# Mutating an antibody Fv against a bacterial FeoA-like domain

A phenylalanine sits next to a proline in a loop of this target, offering a binder an aromatic ring among several charged side chains. The target is a bacterial ferrous iron transporter FeoA-like domain-containing protein, and the binder is an antibody Fv. All structures and outcomes here are computational predictions, untested by experiment.

Target sequence: MKSLLEIPAHTTVKIISVSGGKGSRRILAQLGMGIGSMIKIKRNAPFAGPLLIENHGASVAIGRGVAAKIMVEEI

Starting Fv: VH: EVQLVESGPGLVKPSETLSLTCTVSRFSISNQAWTWIRQPPGKGLEWIGGIGDAGNTAYSSWAKSRVTISVDTSKNQFSLKLSSVTAADTAVYYCARAGEVSPRSTYSFDLWGQGTLVTVSS VL: DIQMTQSPSSLSASVGDRVTITCQSIKSISSPYIGWYQQKPGKAPKLLIYEASKLQSGVPSRFSGSGSGTDFTLTISSLQPEDFATYYCAGEDRRSGTWTFGQGTKVEIK

The predicted pose of the binder on its target:
């Protein structure tokens, strides 16, 4: 089990847990994501850039702070 | 062949701003990520900071308050400004590419300039 | 910024020897975000190994990398005279997007 932040691009993962407070879970819910969601990393931008992920066919950018709190399992 | 060349003054007075430019040849600077690394005489490599293809920047914690890295696409150059220098900033300064070394969006410093010595002295 | 410590700081070895250099970080680093660099005196560094274990194009196969978590290793299976250099590991802190080099390991040929 790894943080989403550590997953390289073109890797599909399942969200296993979300650490941190209500803010982190609220951000994920607003993006249509929760525990059990299957997402794919499309791109990792260098030098503190955001992660570009695919969720249900849509591209979503998330910041590294939020990504660090999402624990995943590679498929 | 892609080539990176550092240029700028070799001597800078204390309290002033160190300003360097990296000129990239035979390759467009656009849509790439670039970085500055320094090496004090007789010491190891020290990462300063970098700029991504969207203009986003990251800096080492010691550099944040004093360093600006920027890109000038019209001149195919990127630059380093380090303010309020002291003798501790004397080093060889390297520019480098943070190249995408795998299709998985992983990055490493895969092209380097030859380096330029900057001495901070009265 | 992550802290990275290389061991040893220097070593002397003979041509043909197997050389092992270690890099230890205080914080776990996922393998895709660490690499190894070689620097010869008076020259710029060059990339040897990316993603902990993958050989950069043009680098001789006697170089190899391994490890995970906090412990990473560069190995030269049969040291050659041209391998006289200082070697650096470098890792990315994924949260901050910052990079750190180890302090370096100087390899001298006996």
């Amino acid at each position: 089990m790894k943080s989403l932040l550590e997953i390289p691009a073109h890797t599909t993962v399942k969200i296993i847990s979300v650490s941190g407070g209500k803010g982190s879970r609220r951000i994920l819910a607003q993006l249509g994501m929760g525990i059990g969601s299957m997402i794919k990393i499309k791109r990792n931008a260098p030098f503190a850039g955001p992660l570009l992920i695919e969720n249900h066919g849509a591209s979503v950018a998330i910041g590294r702070g939020v990504a660090a709190k999402i624990m995943v399992e590679e498929i | 062949e892609v080539q990176l060349v550092e240029s700028g003054p070799g001597l800078v007075k204390p309290s002033e701003t160190l300003s360097l430019t990296c000129t990239v040849s035979r390759f467009s600077i656009s849509n790439q990520a670039w970085t500055w690394i320094r090496q004090p005489p007789g010491k190891g490599l020290e990462w300063i900071g970098g700029i991504g293809d969207a203009g986003n920047t990251a800096y080492s914690s010691w550099a944040k308050s004093r360093v600006t890295i920027s890109v000038d696409t019209s001149k195919n150059q990127f630059s380093l400004k380090l303010s309020s220098v002291t003798a501790a900033d004397t080093a060889v300064y390297y520019c480098a590419r943070a190249g995408e070394v795998s299709p998985r969006s992983t990055y490493s410093f895969d092209l380097w300039g030859q380096g330029t010595l900057v001495t901070v002295s009265s | 910024d992550i802290q990275m410590t290389q061991s040893p700081s220097s070593l002397s070895a003979s041509v043909g020897d197997r050389v092992t250099i270690t890099c230890q970080s205080i914080k776990s680093i996922s393998s895709p975000y660490i690499g190894w660099y070689q620097q010869k005196p008076g020259k710029a560094p060059k990339l040897l190994i990316y993603e902990a274990s993958k050989l950069q194009s043009g680098v001789p196969s006697r170089f190899s990398g391994s490890g995970s978590g906090t412990d990473f290793t560069l190995t030269i299976s049969s040291l050659q005279p041209e391998d006289f250099a200082t070697y650096y590991c470098a890792g990315e802190d994924r949260r901050s997007g910052t990079w750190t080099f180890g302090q370096g390991t100087k390899v001298e040929i006996k």

H: and L: mark the antibody's heavy and light chains, and unprefixed residues belong to the target. Numbering is sequential along each chain. Each candidate is built on the current lead and compared with it.

Initially, H:Ala33, H:Trp47, H:Ala58, H:Ala98 and L:Trp99 surround that phenylalanine, Phe47. The light chain also reaches Leu5, Glu6 and Arg64.

## H:W34L/H:G50Y/L:R95H

H:Trp34 in CDR-H1 and H:Gly50 in CDR-H2 graze Phe47, while L:Arg95 in CDR-L3 rests against Leu5 and Gly65. The calculation strongly disfavors this candidate and cannot place it reliably. A tyrosine replacing glycine may crowd Phe47, though losing the largely structural tryptophan could also matter.

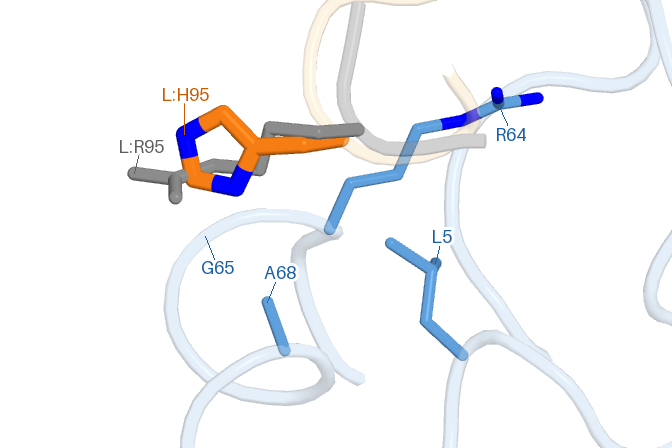
L:R95H near Leu5, Arg64, Gly65 and Ala68, with the old side chain gray, the new one orange and target residues blue. Only one of the repeated predictions is pictured each time, with dashes for its possible hydrogen bonds; the text goes by what most predictions agree on, which may be fewer bonds.

## H:G50N/H:A98S

H:Gly50 lies at the edge of Phe47, and H:Ala98 in CDR-H3 packs against it. Predicted binding is sharply reduced, and no dependable complex emerges. Both mutations put polar groups beside a hydrophobic ring, where they may find no hydrogen-bond partners.

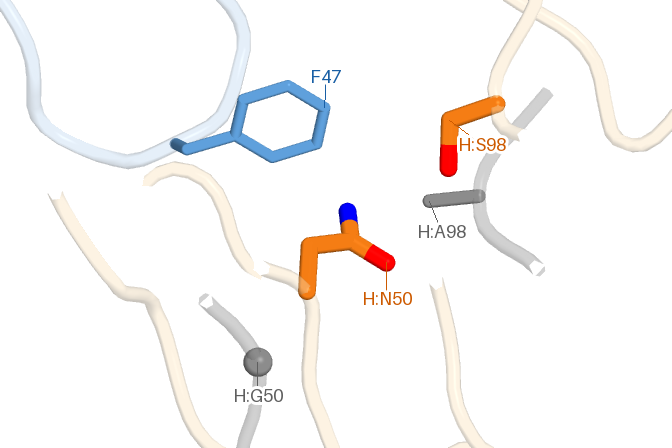
H:A98S and H:G50N beside Phe47.

## H:G52A/H:E100D

H:Gly52 in CDR-H2 brushes Phe47, and H:Glu100 in CDR-H3 has no consistent target contact. The pair is predicted to be beneficial and becomes the current lead.

H:Ala52 now packs on Pro46, while H:Asp100 remains out of contact. L:Ile29 gains Leu5 and Ala68, and L:Pro32 gains Glu6, although H:Arg104 releases Pro8 and Ala9. The added methyl plausibly suits the nonpolar proline ring, but its effect is not isolated.

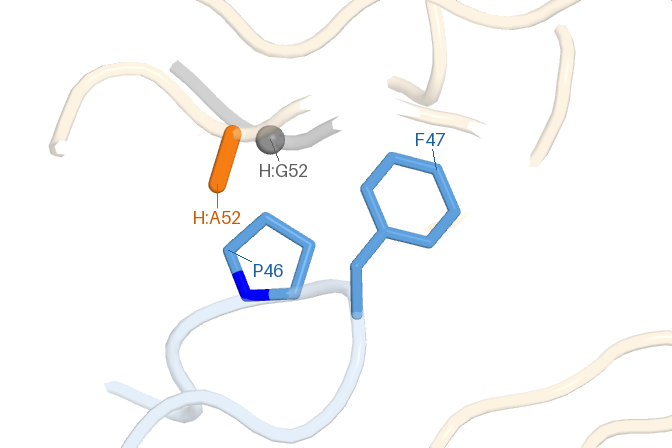
H:G52A beside Pro46 and Phe47.

## H:R104S/H:S105G

Both CDR-H3 residues now only skim His10. This candidate ranks far lower.

H:Ser104 packs on Pro8 and makes a backbone hydrogen bond with Ala9, and H:Gly105 lightly meets Ala9 and Asn44. The recently gained L:Ile29 and L:Pro32 contacts disappear. Trimming both side chains may loosen the loop and shift the docking.

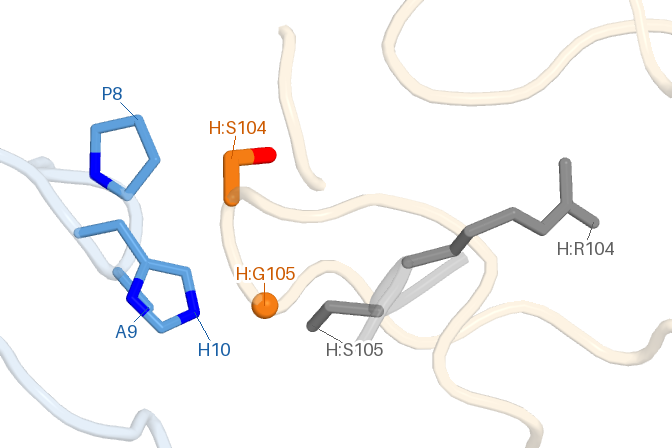
H:R104S and H:S105G near Pro8, Ala9 and His10, with the old binder laid onto the new pose.

## H:G50F/L:S30H

H:Gly50 borders Phe47, and L:Ser30 in CDR-L1 sits against Glu6. The modelled interaction gets much weaker, with no trustworthy binding geometry. Pairing two aromatic rings sounds attractive, but the new phenylalanine may occupy the space Phe47 needs. The histidine's share is unknown.

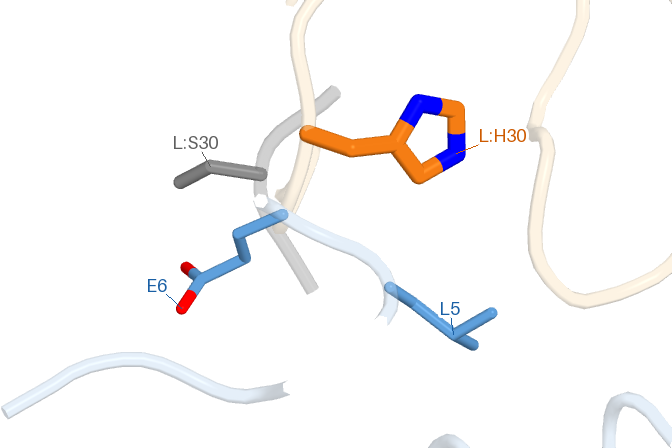
L:S30H near Leu5 and Glu6.

## H:Q32E/L:I34V

Neither H:Gln32 in CDR-H1 nor L:Ile34 in CDR-L1 steadily touches the target. Predicted binding is improved, and both mutations are carried forward.

The replacements make no steady contact either. H:Arg104 recovers Pro8 and Ala9, and H:Ser105 hydrogen-bonds to the Asn44 backbone, while the H:Pro103 bond to His10 and the L:Ile29 contact with Leu5 are lost. These trades do not clearly explain the gain, which may come from indirect loop adjustments.

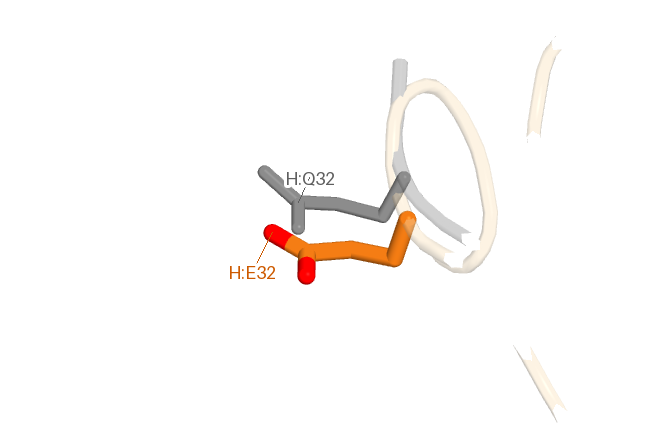
H:Q32E, with no target residue close enough to be drawn.

## H:A33G/H:T57Y/H:V101G

H:Ala33 in CDR-H1 packs on Phe47, H:Thr57 in CDR-H2 grazes it, and H:Val101 in CDR-H3 has no regular partner. The calculation favors the combination, making it the current lead.

The new residues touch only lightly: H:Gly33 at Pro46 and Phe47, H:Tyr57 at Phe47, and H:Gly101 at His10, Lys42 and Arg43. However, H:Asp100 gains a backbone-to-backbone hydrogen bond with Asn44 and packs on Pro46, and H:Tyr107 settles against Asn44. The glycines may let CDR-H3 seat more closely, outweighing the lost salt bridge between H:Asp53 and Arg43.

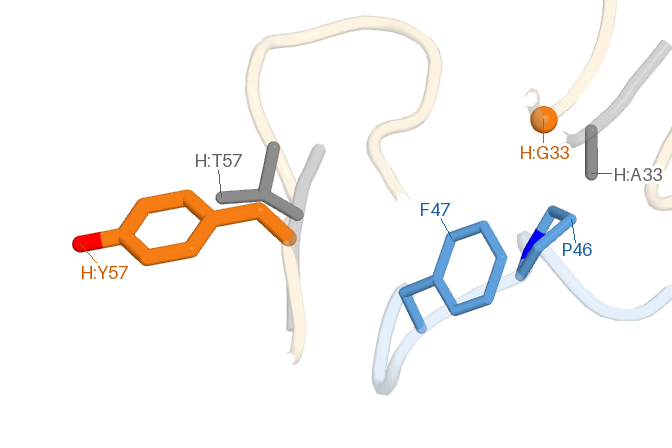
H:A33G and H:T57Y near Pro46 and Phe47.

## H:G99F/L:R94S

H:Gly99 in CDR-H3 brushes Pro46. L:Arg94 in CDR-L3 packs on Leu5 and hydrogen-bonds to its backbone and to Asn44. Its own backbone bonds to Arg64, despite their like charges. This pair is predicted to be strongly deleterious.

L:Ser94 keeps only the Arg64 bond, and H:Phe99 finds no steady partner. H:Asp100 and H:Tyr107 both release Asn44. Serine is probably too short to bridge Leu5 and Asn44, and phenylalanine may distort CDR-H3.

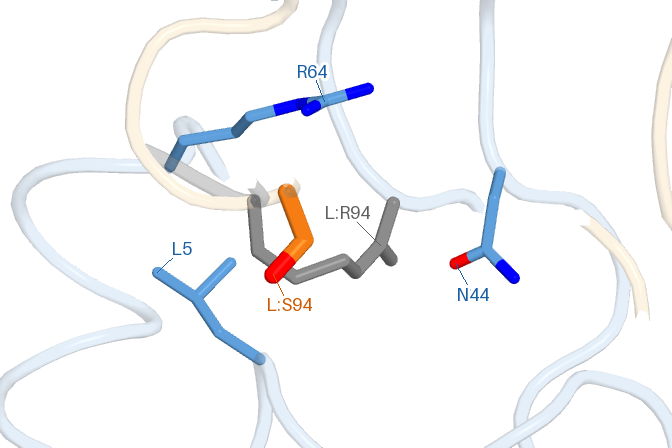
L:R94S near Leu5, Asn44 and Arg64.

## H:G50L/H:N56L

In CDR-H2, H:Gly50 flanks Phe47 and H:Asn56 rests on Gly49. The candidate ranks far below the current lead and yields no convincing complex. Aromatic, polar and aliphatic replacements for H:Gly50 now share this result, suggesting a shortage of space, although each comes with other mutations.

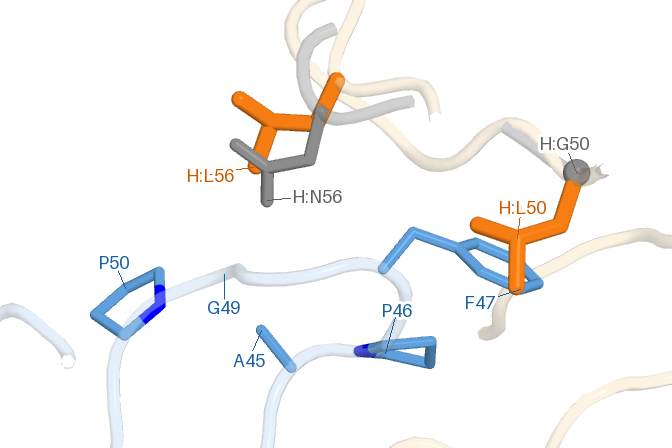
H:N56L and H:G50L near Pro46, Phe47 and Gly49, with the variant laid onto the earlier design's pose.

## L:R95E/L:G97Y

In CDR-L3, L:Arg95 packs on Arg64, and L:Gly97 skims Phe47, Ala48 and Arg64. Predicted binding is greatly reduced.

L:Tyr97 packs against all three, but L:Glu95 makes no lasting contact, despite a charge complementary to Arg64. L:Ser31 loses its hydrogen bond to Glu6, L:Tyr33 its packing on Ile7, and H:Asp100 its packing on Pro46. The bulky ring may push the target out of position.

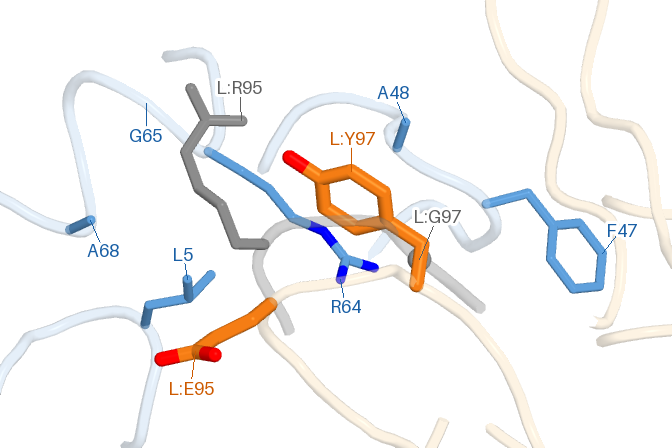
L:G97Y and L:R95E near Phe47, Ala48 and Arg64.

## H:A98M/H:S102E/L:S31K

H:Ala98 packs on Pro46 and Phe47, and H:Ser102 in CDR-H3 grazes Arg43. L:Ser31 in CDR-L1 sits against Glu6 and hydrogen-bonds to it through its backbone. The calculation heavily disfavors this set.

H:Met98 keeps both partners, but H:Glu102 only brushes His10, Lys42 and Arg43, and L:Lys31 scarcely reaches Glu6. H:Asp53 and H:Asp100 form salt bridges with Arg43, while hydrogen bonds to Asn44 and Ala9 vanish. Charge pairing apparently cannot compensate for a poorer fit.

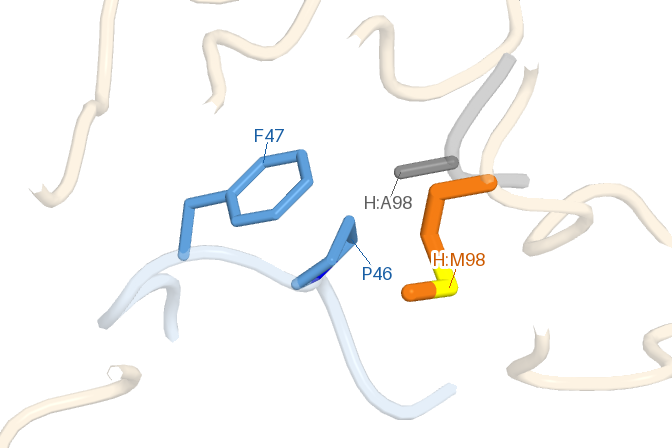
H:A98M beside Pro46 and Phe47.

## H:D100Y/H:S102W/L:S96F

H:Asp100 holds Asn44 and Pro46, H:Ser102 skims Arg43, and L:Ser96 in CDR-L3 skims Ala48. With these three aromatics, the modelled interaction gets weaker.

H:Tyr100 packs on Arg43, Ala45 and Pro46, and H:Trp102 on Lys42 and Arg43, while L:Phe96 adds little. The backbone bond to Asn44 goes, as do light-chain bonds to Glu6 and Ile7. Rings can lie well along basic side chains, but here that seems to cost better-placed hydrogen bonds.

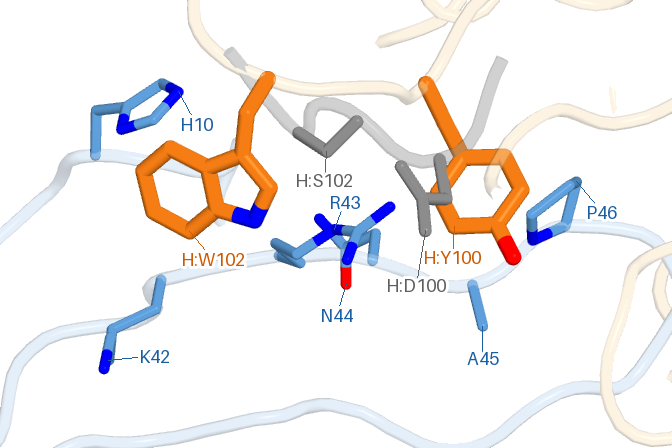
H:D100Y and H:S102W near Lys42, Arg43, Asn44, Ala45 and Pro46.

## H:I51W/L:S31N

H:Ile51 in CDR-H2 is marginally in contact with Phe47, and L:Ser31 holds Glu6. A much lower ranking follows.

H:Trp51 gets no better purchase on Phe47, and L:Asn31 merely grazes Glu6. L:Tyr33 stops packing on Ile7, and L:Glu51 loses its bond to Ala9. As with lysine, a larger residue at L:31 may disturb the fit, though tryptophan could also reshape CDR-H2.

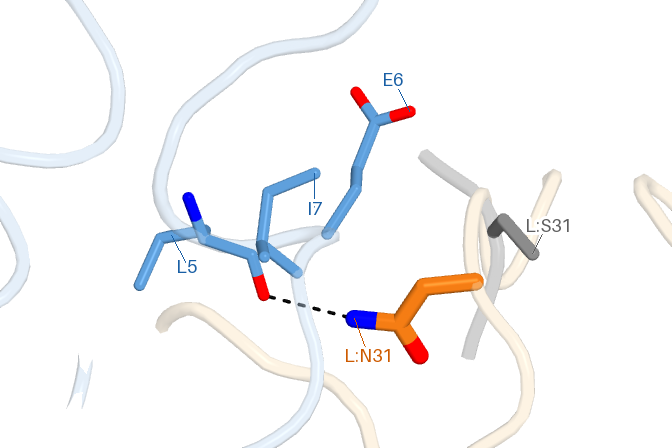
L:S31N near Leu5, Glu6 and Ile7.

## H:D100T/H:Y107D

H:Asp100 and H:Tyr107 in CDR-H3 both engage Asn44 and Pro46, and the tyrosine also hydrogen-bonds to Arg64. The predicted effect is severely deleterious.

Neither replacement keeps a steady contact, and L:Ser31 releases Glu6. Aspartate could in principle pair with Arg64, but it probably lacks tyrosine's reach and has no ring to cover the proline.

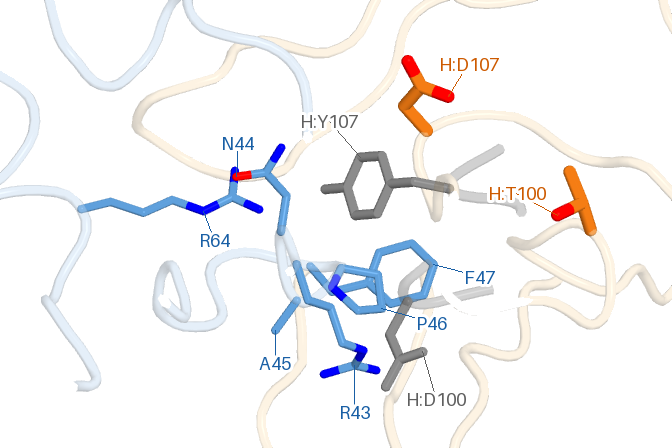
H:Y107D and H:D100T near Asn44, Pro46 and Arg64.

## L:R94Y/L:R95A

L:Arg94 links Leu5, Asn44 and Arg64, and L:Arg95 lies against Arg64. The calculation disfavors this candidate by a wide margin.

L:Tyr94 packs on Leu5 and Arg64 and retains the backbone bond to Arg64, while L:Ala95 only brushes Ala48. Like serine, tyrosine loses the hydrogen bonds to Leu5 and Asn44. Arginine's multiple donors therefore seem more valuable than relief from like charges.

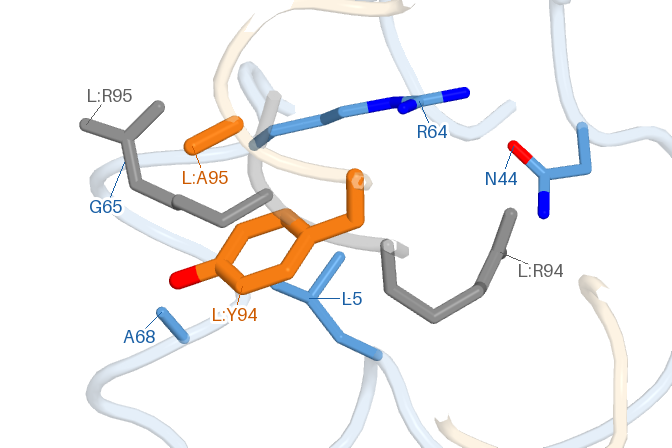
L:R94Y and L:R95A near Leu5, Asn44 and Arg64.

## H:T35L/H:G50R

H:Thr35 in CDR-H1 and H:Gly50 each lightly touch Phe47. Predicted binding is drastically reduced, and the model settles on no reliable arrangement. Both mutations add bulk, and arginine brings a charge to a nonpolar pocket, so crowding is again a likely cause.

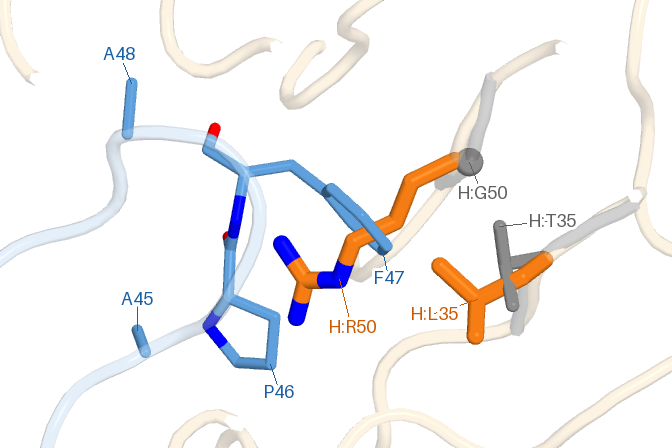
H:G50R and H:T35L near Pro46, Phe47 and Ala48, with the variant laid onto the earlier design's pose.

## What the predictions favor

The best design combines H:Q32E/H:A33G/H:G52A/H:T57Y/H:E100D/H:V101G/L:I34V. It ranks far higher than the start, and its interface is confidently predicted.

Final Fv: VH: EVQLVESGPGLVKPSETLSLTCTVSRFSISNEGWTWIRQPPGKGLEWIGGIADAGNYAYSSWAKSRVTISVDTSKNQFSLKLSSVTAADTAVYYCARAGDGSPRSTYSFDLWGQGTLVTVSS VL: DIQMTQSPSSLSASVGDRVTITCQSIKSISSPYVGWYQQKPGKAPKLLIYEASKLQSGVPSRFSGSGSGTDFTLTISSLQPEDFATYYCAGEDRRSGTWTFGQGTKVEIK

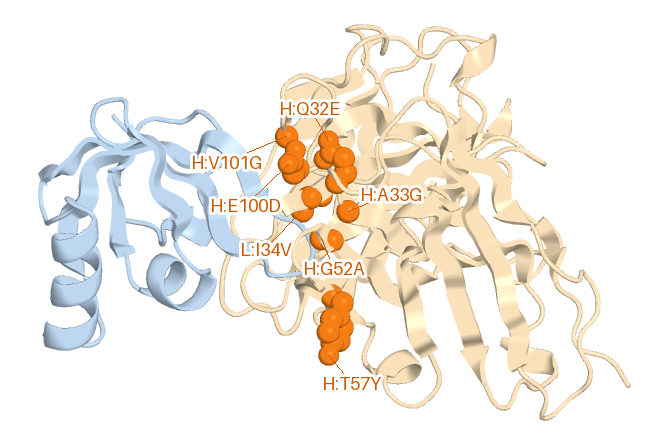
The final complex, with the target pale blue, the binder pale orange and side chains that differ from the start as orange spheres.

Because mutations come in groups, preferences at single positions are inferences. Around Pro46 and Phe47, the predictions favor a roomy nonpolar pocket formed by H:Trp47 and the small H:Ala58 and H:Ala98, with glycine kept at H:50. In CDR-H3, they favor H:Asp100 with its backbone bonded to Asn44, and a tyrosine at H:107 that covers Asn44 and Pro46 while reaching Arg64.

On the light chain, they favor a long hydrogen-bond donor, L:Arg94, between Leu5 and Asn44, with L:Glu92 pairing with Arg64 and L:Arg95 packing against it. Small serines at L:30 and L:31 fit against Glu6, while L:Tyr33, L:Glu51 and L:Lys54 bond to the backbone of Ile7 or Ala9.

The predictions argue against crowding Phe47, shortening L:Arg94 or H:Tyr107, and trading the backbone hydrogen bonds for extra aromatic packing or salt bridges to Arg43.